The target is a tetratricopeptide repeat protein from Bacteroidota: MKTYEEFLDTIKQSTPPKELSTHLLALWYDANNDWDKAHKYVDGPTDPTSHWIHAYLHRKEGDMANADYWYKRADKVRPDISLDEEWALIAKKLISLTR

The starting antibody Fv, with its heavy chain (HC) and light chain (LC) each numbered sequentially, is: VH: QVQLVQSGAEVKKPGASVKVSCKASGYNFVFHKIHWVRQAPGQGLEWVGWINPALNLTFYAQKFRGRVTMTRDTSISTAYMELSRLRSDDTAVYYCARGLVRMVTPDLAYWGRGTLVTVSS VL: QAVLTQPPSVSGAPGQRVTISCTGSSSNIGAGEYVHWYQQLPGTAPKLLIYGDDERPSGVPDRFSGSKSGTSASLAITGLQAEDEADYYCQSHDNNKGEPVFGGGTQLTVL

Folding the sequences together gives this model.
Amino acid sequence: MKTYEEFLDTIKQSTPPKELSTHLLALWYDANNDWDKAHKYVDGPTDPTSHWIHAYLHRKEGDMANADYWYKRADKVRPDISLDEEWALIAKKLISLTR
Amino acid sequence: QVQLVQSGAEVKKPGASVKVSCKASGYNFVFHKIHWVRQAPGQGLEWVGWINPALNLTFYAQKFRGRVTMTRDTSISTAYMELSRLRSDDTAVYYCARGLVRMVTPDLAYWGRGTLVTVSS
Amino acid sequence: QAVLTQPPSVSGAPGQRVTISCTGSSSNIGAGEYVHWYQQLPGTAPKLLIYGDDERPSGVPDRFSGSKSGTSASLAITGLQAEDEADYYCQSHDNNKGEPVFGGGTQLTVL
Repeated sequence: MKTYEEFLDTIKQSTPPKELSTHLLALWYDANNDWDKAHKYVDGPTDPTSHWIHAYLHRKEGDMANADYWYKRADKVRPDISLDEEWALIAKKLISLTR
Repeated sequence: QVQLVQSGAEVKKPGASVKVSCKASGYNFVFHKIHWVRQAPGQGLEWVGWINPALNLTFYAQKFRGRVTMTRDTSISTAYMELSRLRSDDTAVYYCARGLVRMVTPDLAYWGRGTLVTVSS
Repeated sequence: QAVLTQPPSVSGAPGQRVTISCTGSSSNIGAGEYVHWYQQLPGTAPKLLIYGDDERPSGVPDRFSGSKSGTSASLAITGLQAEDEADYYCQSHDNNKGEPVFGGGTQLTVL
């Protein structure tokens, strides 16, 4: 996956592309409103990016206490930007790292 | 208890635009896409597009690209569909609808009552 | 030309069984995409009748059933009742269009 726009184009597909990382898979399922599956991809891993996505998912559901717990573990503070801005920020960062 | 309440019927002239609203209640609005489906008189169902309210992400059917815009206001749990450059064959009932759960292919379980848009001169 | 083809009409007598076909292609049903079925009574919004090929939502009687094979799907209605007189639509995802598609609809008449 080379660009953010290519990733966005995949969201209309019925299944995610095989090459997506576990982080991008979480974002793909979130964008297709499968919160449970998105959460499953980030609930076990201990890396800061998984914690960041995990925090975002709890912010989306309105569980701010749980969201703040995971933001802290991602070395972040709960952001003041909208959910769509945060999702896009995470996705763009992940795609830039695959270059 | 999931409800989708749509705005009232509209009469428009060719070349105008129409904006239909869909107010959601009984669930967390940002957790589900809102789909728009239309039905011309005596005709079948036609998918127009969806909006993901959390992401403000939209996807439109090929037929409507360039003429349709879907938006939302999460503070009032309301989705909107605007169709521009109206022509007589856009006369239809426009439905908003929501999927049941967890299906990428939409299983539209919850429907508004529909909004009749009539395009005539 | 609907991507999913349904017979325009079917009929049956009360108590009988009818089936409604939905014929797709290798780019939709034949690719393994789910099929959903909707019932639309006159003057009302569509109602989800079958989802995920063969699942019934809560409140839909078991005399309604769905099946899928190859590039086609079928809705079966047993114990036909007067209130089953309605339009029926199949729906799937088409991989060439990249979007959901509906069948053209089938008008069921109960004689």

Every structure and outcome here reflects a prediction model's view of the interface, and none comes from a laboratory measurement.

The first candidate pairs HC V104->N in CDR-H3 with LC E33->N in CDR-L1. Both original residues meet target S14, the valine by packing and the glutamate through a hydrogen bond. Predicted affinity falls, and the starting design remains the current lead. The complex is too uncertain to read new contacts from. Weaker support around target S14 is plausible, but either mutation could be responsible.

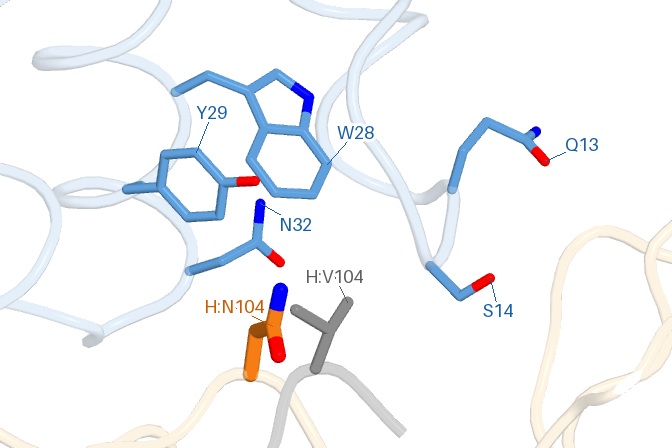
HC V104->N, with the old side chain gray, the new one orange, and target Q13, S14, W28, Y29 and N32 blue. Throughout, dashed lines are the polar contacts of just the one model drawn; the discussion ignores those that don't recur across predictions.

Next come HC V30->W in CDR-H1 and HC L55->V in CDR-H2. HC V30 only grazes target N33 and K60, whereas HC L55 rests against target A31, D84 and W87. This candidate is inferior by the score and has no reliable placement on the target. Tryptophan may be too bulky, or valine too short, and the pairing cannot separate these effects.

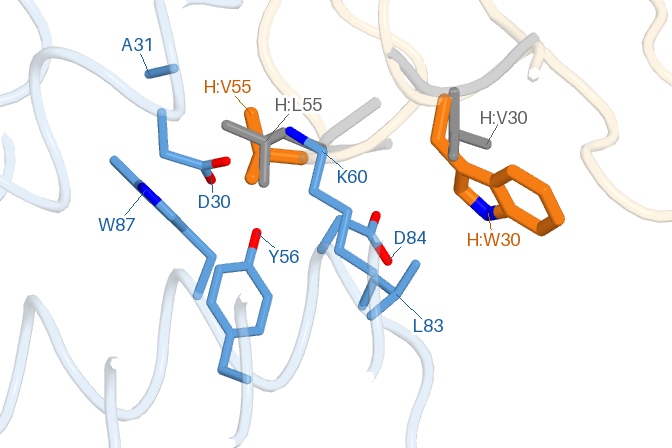
HC L55->V and HC V30->W near target A31, K60, L83, D84 and W87.

HC L55->Y changes only the leucine lying against target A31, D84 and W87. Predicted affinity falls. The model settles on no dependable arrangement, but a reasonable inference is that this patch suits leucine's shape better than a large ring with a polar tip.

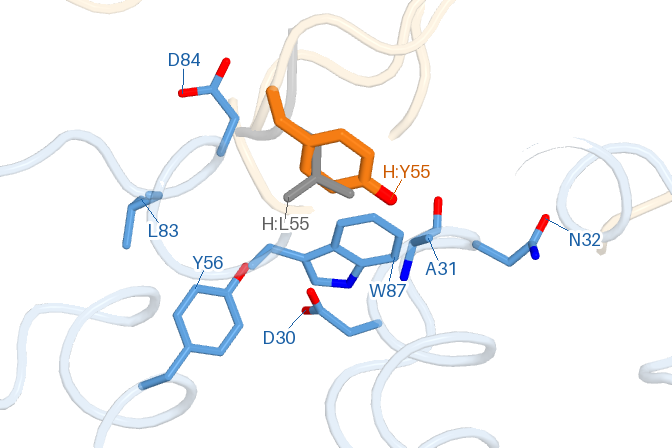
HC L55->Y beside target A31, Y56, D84 and W87.

In CDR-H3, HC R102->N replaces an arginine that leans on target D34. The candidate is superior by the score and becomes the current lead. The asparagine sits against target N33 and hydrogen-bonds to its backbone, while HC L55 loses contact with target D84. A short, neutral amide seems to fit this target loop better than a long cation, despite the nearby aspartate.

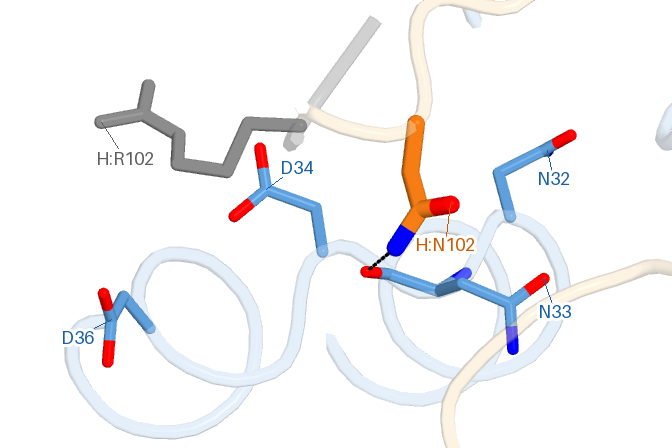
HC R102->N with target N32, N33, D34 and D36.

HC N52->V alters a CDR-H2 asparagine that hydrogen-bonds to the backbone of target A31. Predicted affinity falls sharply, and no trustworthy complex emerges. Valine's side chain cannot make that bond, so it probably leaves a target backbone group without a partner.

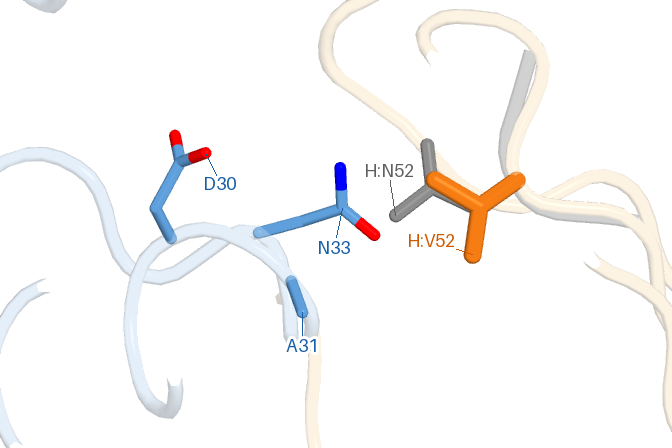
HC N52->V, laid onto the earlier design's pose, with target D30, A31 and N33.

Another candidate combines HC F31->G with HC L57->I. The CDR-H1 phenylalanine contacts target W35, K60 and E61, and its backbone bonds to target N33. The CDR-H2 leucine touches target L8. By the score the pair is far inferior, and its contacts cannot be assigned. Removing a whole side chain is the more drastic change, though isoleucine's different branching may also cost something.

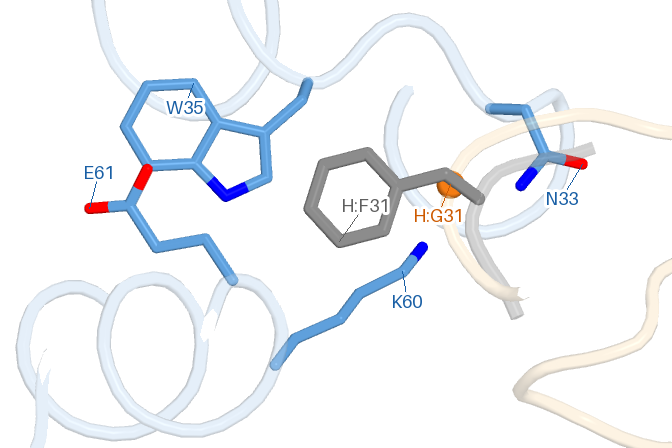
HC F31->G among target N33, W35, K60 and E61.

HC F31->M puts methionine where that same ring meets target W35, K60 and E61. Predicted affinity rises, and the mutation joins the current lead. Methionine keeps those partners and the backbone bond to target N33. Elsewhere, HC N28 gains a hydrogen bond to the backbone of target E61, HC K33 settles against target N32, and HC A54 reaches target K60. A flexible hydrophobic chain may fill the site while letting its neighbors draw closer.

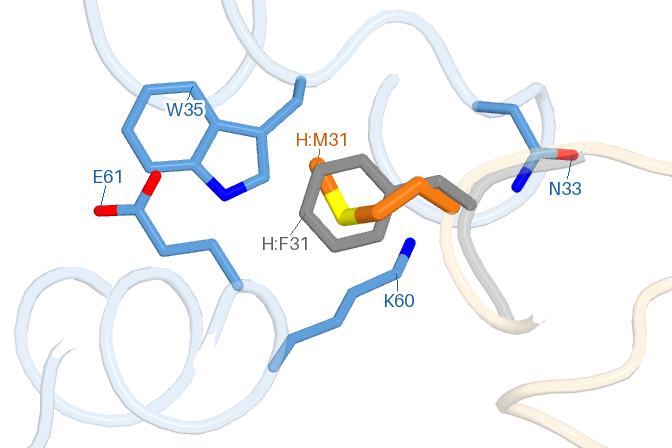
HC F31->M among target N33, W35, K60 and E61.

HC A54->M lengthens a CDR-H2 alanine that touches target K60 and shares a backbone-to-backbone hydrogen bond with target D84. The result is far inferior by the score. Methionine contacts target K60, L83, D84 and W87, but the backbone bond disappears, as does the bond from HC N28 to target E61. The extra bulk probably props the surfaces apart, so touching more residues need not mean fitting better.

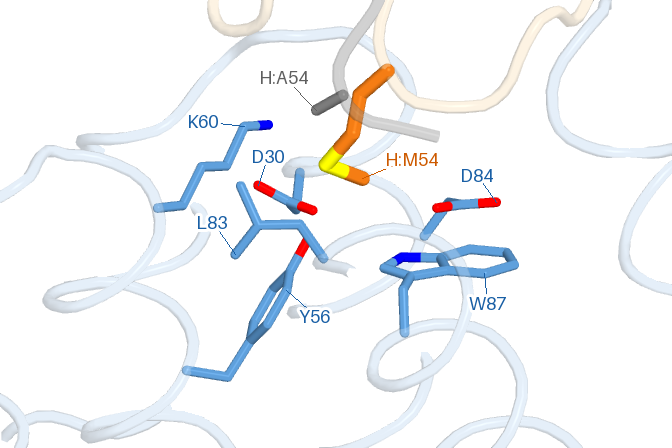
HC A54->M with target K60, L83, D84 and W87.

HC L55->H and HC L57->I together change the CDR-H2 leucines, the first lying against target A31, D84 and W87 and the second against target L8. Predicted affinity falls steeply, leaving the binding geometry unresolved. Histidine may be too polar or poorly shaped for the leucine's place. However, HC L57->I has now appeared in two much weaker predictions without being tested alone, so it could share the blame.

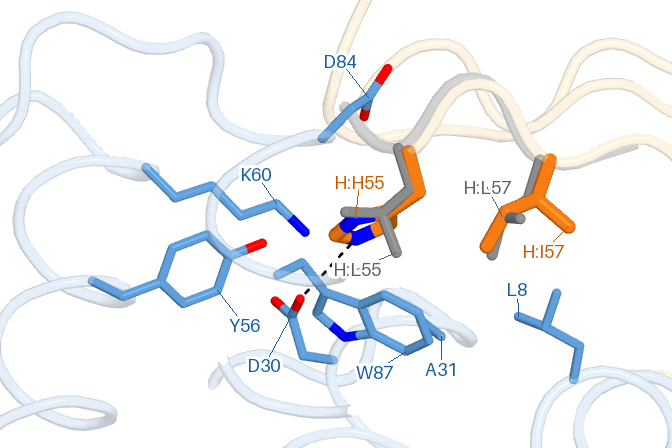
HC L55->H and HC L57->I near target L8, A31, D84 and W87.

HC A54->H returns to the alanine beside target K60 and the backbone of target D84. This candidate is far inferior by the score. It offers no dependable contacts, but histidine and methionine differ chemically and both fare badly here, which suggests a limit on size.

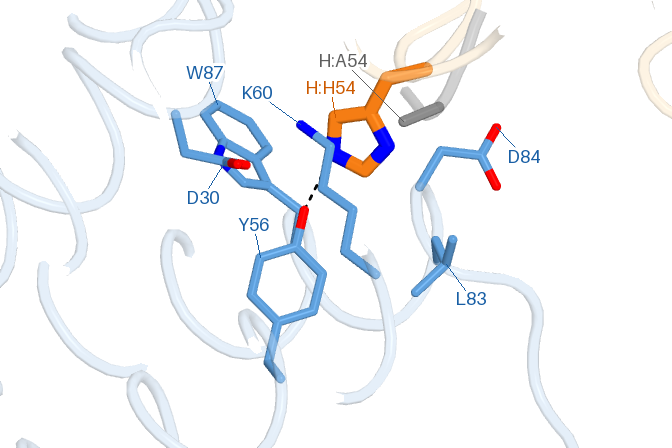
HC A54->H with target Y56, K60, L83, D84 and W87.

HC G99->N and HC M103->S change CDR-H3 residues that have no consistent contact with the target. Predicted affinity rises, and both mutations enter the current lead. The serine hydrogen-bonds to the backbone of target N32, while HC N99 still lacks a steady partner and HC N102 gives up its contacts with target N33. The new bond or a reshaped loop could explain the gain, and neither mutation can be credited alone.

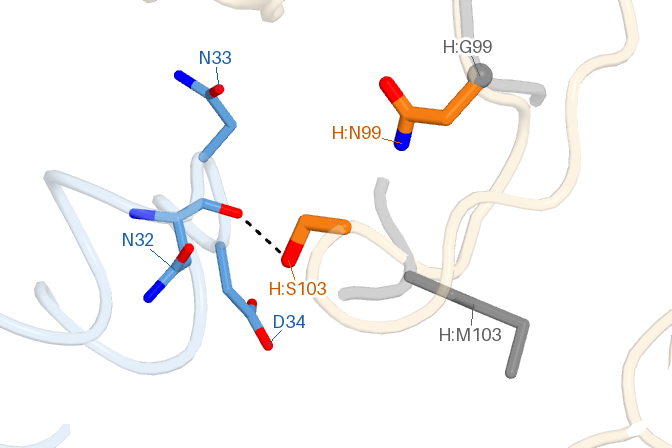
HC M103->S and HC G99->N beside target N32, N33 and D34.

HC V104->L enlarges a valine that now rests on target S14 and N32. Predicted affinity is essentially unchanged, so the current lead keeps valine. Leucine contacts target W28 and N32. HC K33 adds hydrogen bonds to target N33 and the backbone of target A31, and HC S103 adds one to target N33. These additions bring no clear benefit, which the contacts alone do not explain.

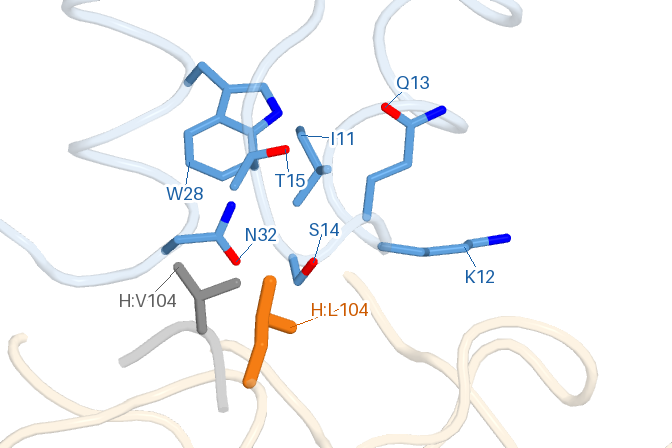
HC V104->L near target S14, W28 and N32.

HC N52->H revisits the asparagine bonded to the backbone of target A31. Predicted affinity falls by a wide margin, and the antibody's placement is uncertain. Histidine can donate a hydrogen bond, unlike the valine tried earlier, so the site probably depends on asparagine's compact shape as well as its polarity.

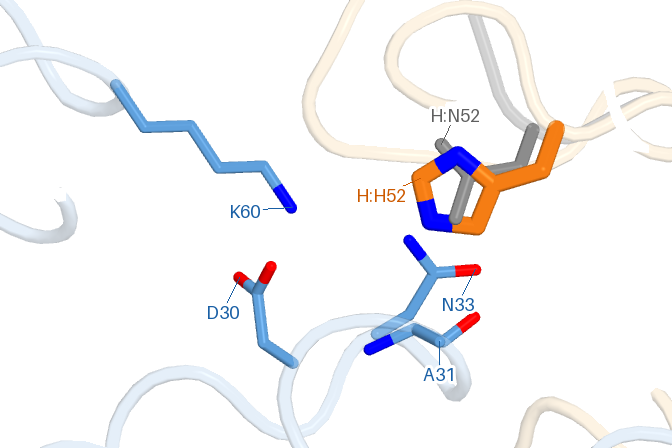
HC N52->H with target D30, A31, N33 and K60.

LC E33->N, this time alone, replaces the glutamate that hydrogen-bonds to target S14. The candidate is inferior by the score. Asparagine only brushes that serine, and although LC N95 picks up a bond to it, this apparently does not compensate. Glutamate's reach or charge probably matters, and its loss may have contributed to the first candidate's result.

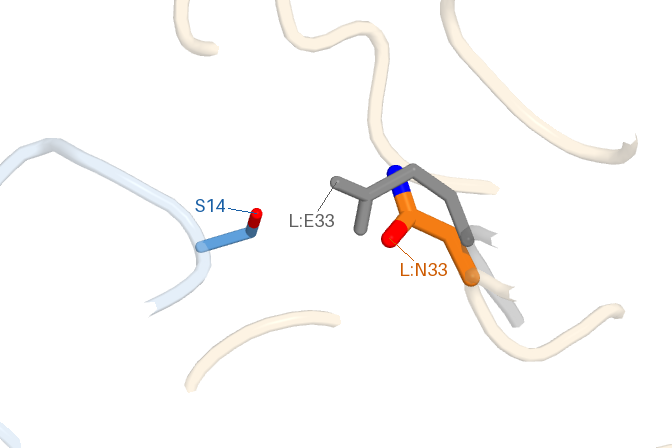
LC E33->N beside target S14.

HC F59->L exchanges a CDR-H2 ring that lies against target K12. The score is about level, and phenylalanine stays in the current lead. Leucine meets the same lysine, suggesting that a hydrophobic surface suffices here, aromatic or not.

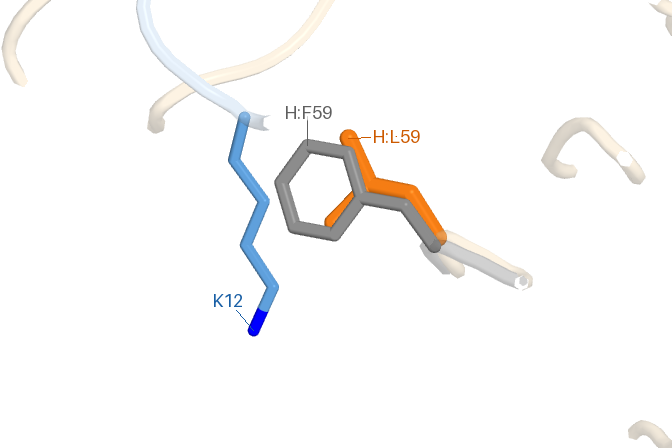
HC F59->L beside target K12.

HC V101->P replaces a CDR-H3 valine with no lasting target contact. Predicted affinity rises sharply, making this the current lead. Proline itself only grazes target N33, but HC H32 gains a hydrogen bond to that residue, HC N99 settles against it, and HC N28 bonds to the backbone of target K60. Lost are the bonds from HC M31 to target N33 and from HC S103 to target N32, along with the contact between HC L57 and target L8. Proline restricts the backbone, so it may help by holding the loop in a favorable shape.

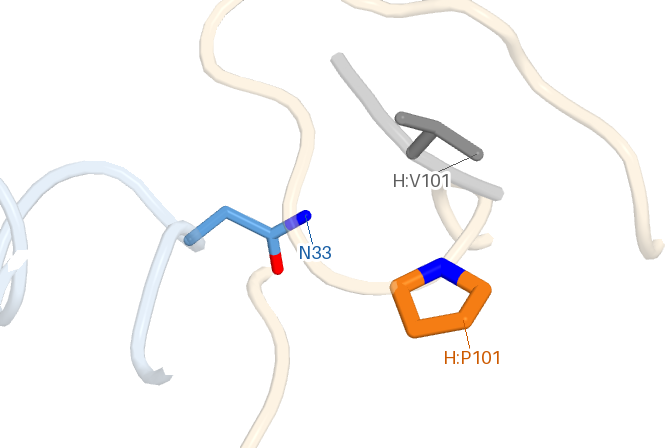
HC V101->P beside target N33, with the old binder laid onto the new pose.

The best design carries HC F31->M, G99->N, V101->P, R102->N and M103->S. It is far superior to the start by the score, with a confidently modelled interface: VH: QVQLVQSGAEVKKPGASVKVSCKASGYNFVMHKIHWVRQAPGQGLEWVGWINPALNLTFYAQKFRGRVTMTRDTSISTAYMELSRLRSDDTAVYYCARNLPNSVTPDLAYWGRGTLVTVSS VL: QAVLTQPPSVSGAPGQRVTISCTGSSSNIGAGEYVHWYQQLPGTAPKLLIYGDDERPSGVPDRFSGSKSGTSASLAITGLQAEDEADYYCQSHDNNKGEPVFGGGTQLTVL

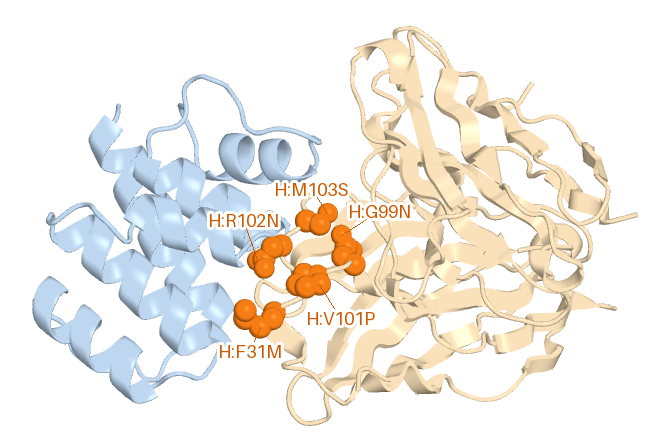
The final complex, with the target pale blue, the binder pale orange and the mutated side chains as orange spheres.

The predictions favor a binder that surrounds target A31 through D36 with well-placed hydrogen-bonding groups. HC N52 holds the backbone of target A31, and HC K33 and H32 bond to target N32 and N33, respectively. In CDR-H3, the preference is for proline at HC 101 among short polar residues, although HC N99 and S103 were only tested together. In the final model, the backbones of HC L100, N102 and S103 all bond to target N33, and HC N102 also reaches target D34 through D36.

Around this polar center, the predictions favor flexible methionine at HC 31 against target W35, K60 and E61, small alanine at HC 54 beside the backbone of target D84, leucine at HC 55 against target A31 and W87, and glutamate at LC 33 for target S14. HC 59 and 104 each tolerate leucine in place of their own hydrophobic side chain. The changes to avoid, by these predictions, are adding bulk at HC 54, replacing the amide at HC 52, putting a polar ring at HC 55 and swapping LC E33 for a shorter, neutral residue.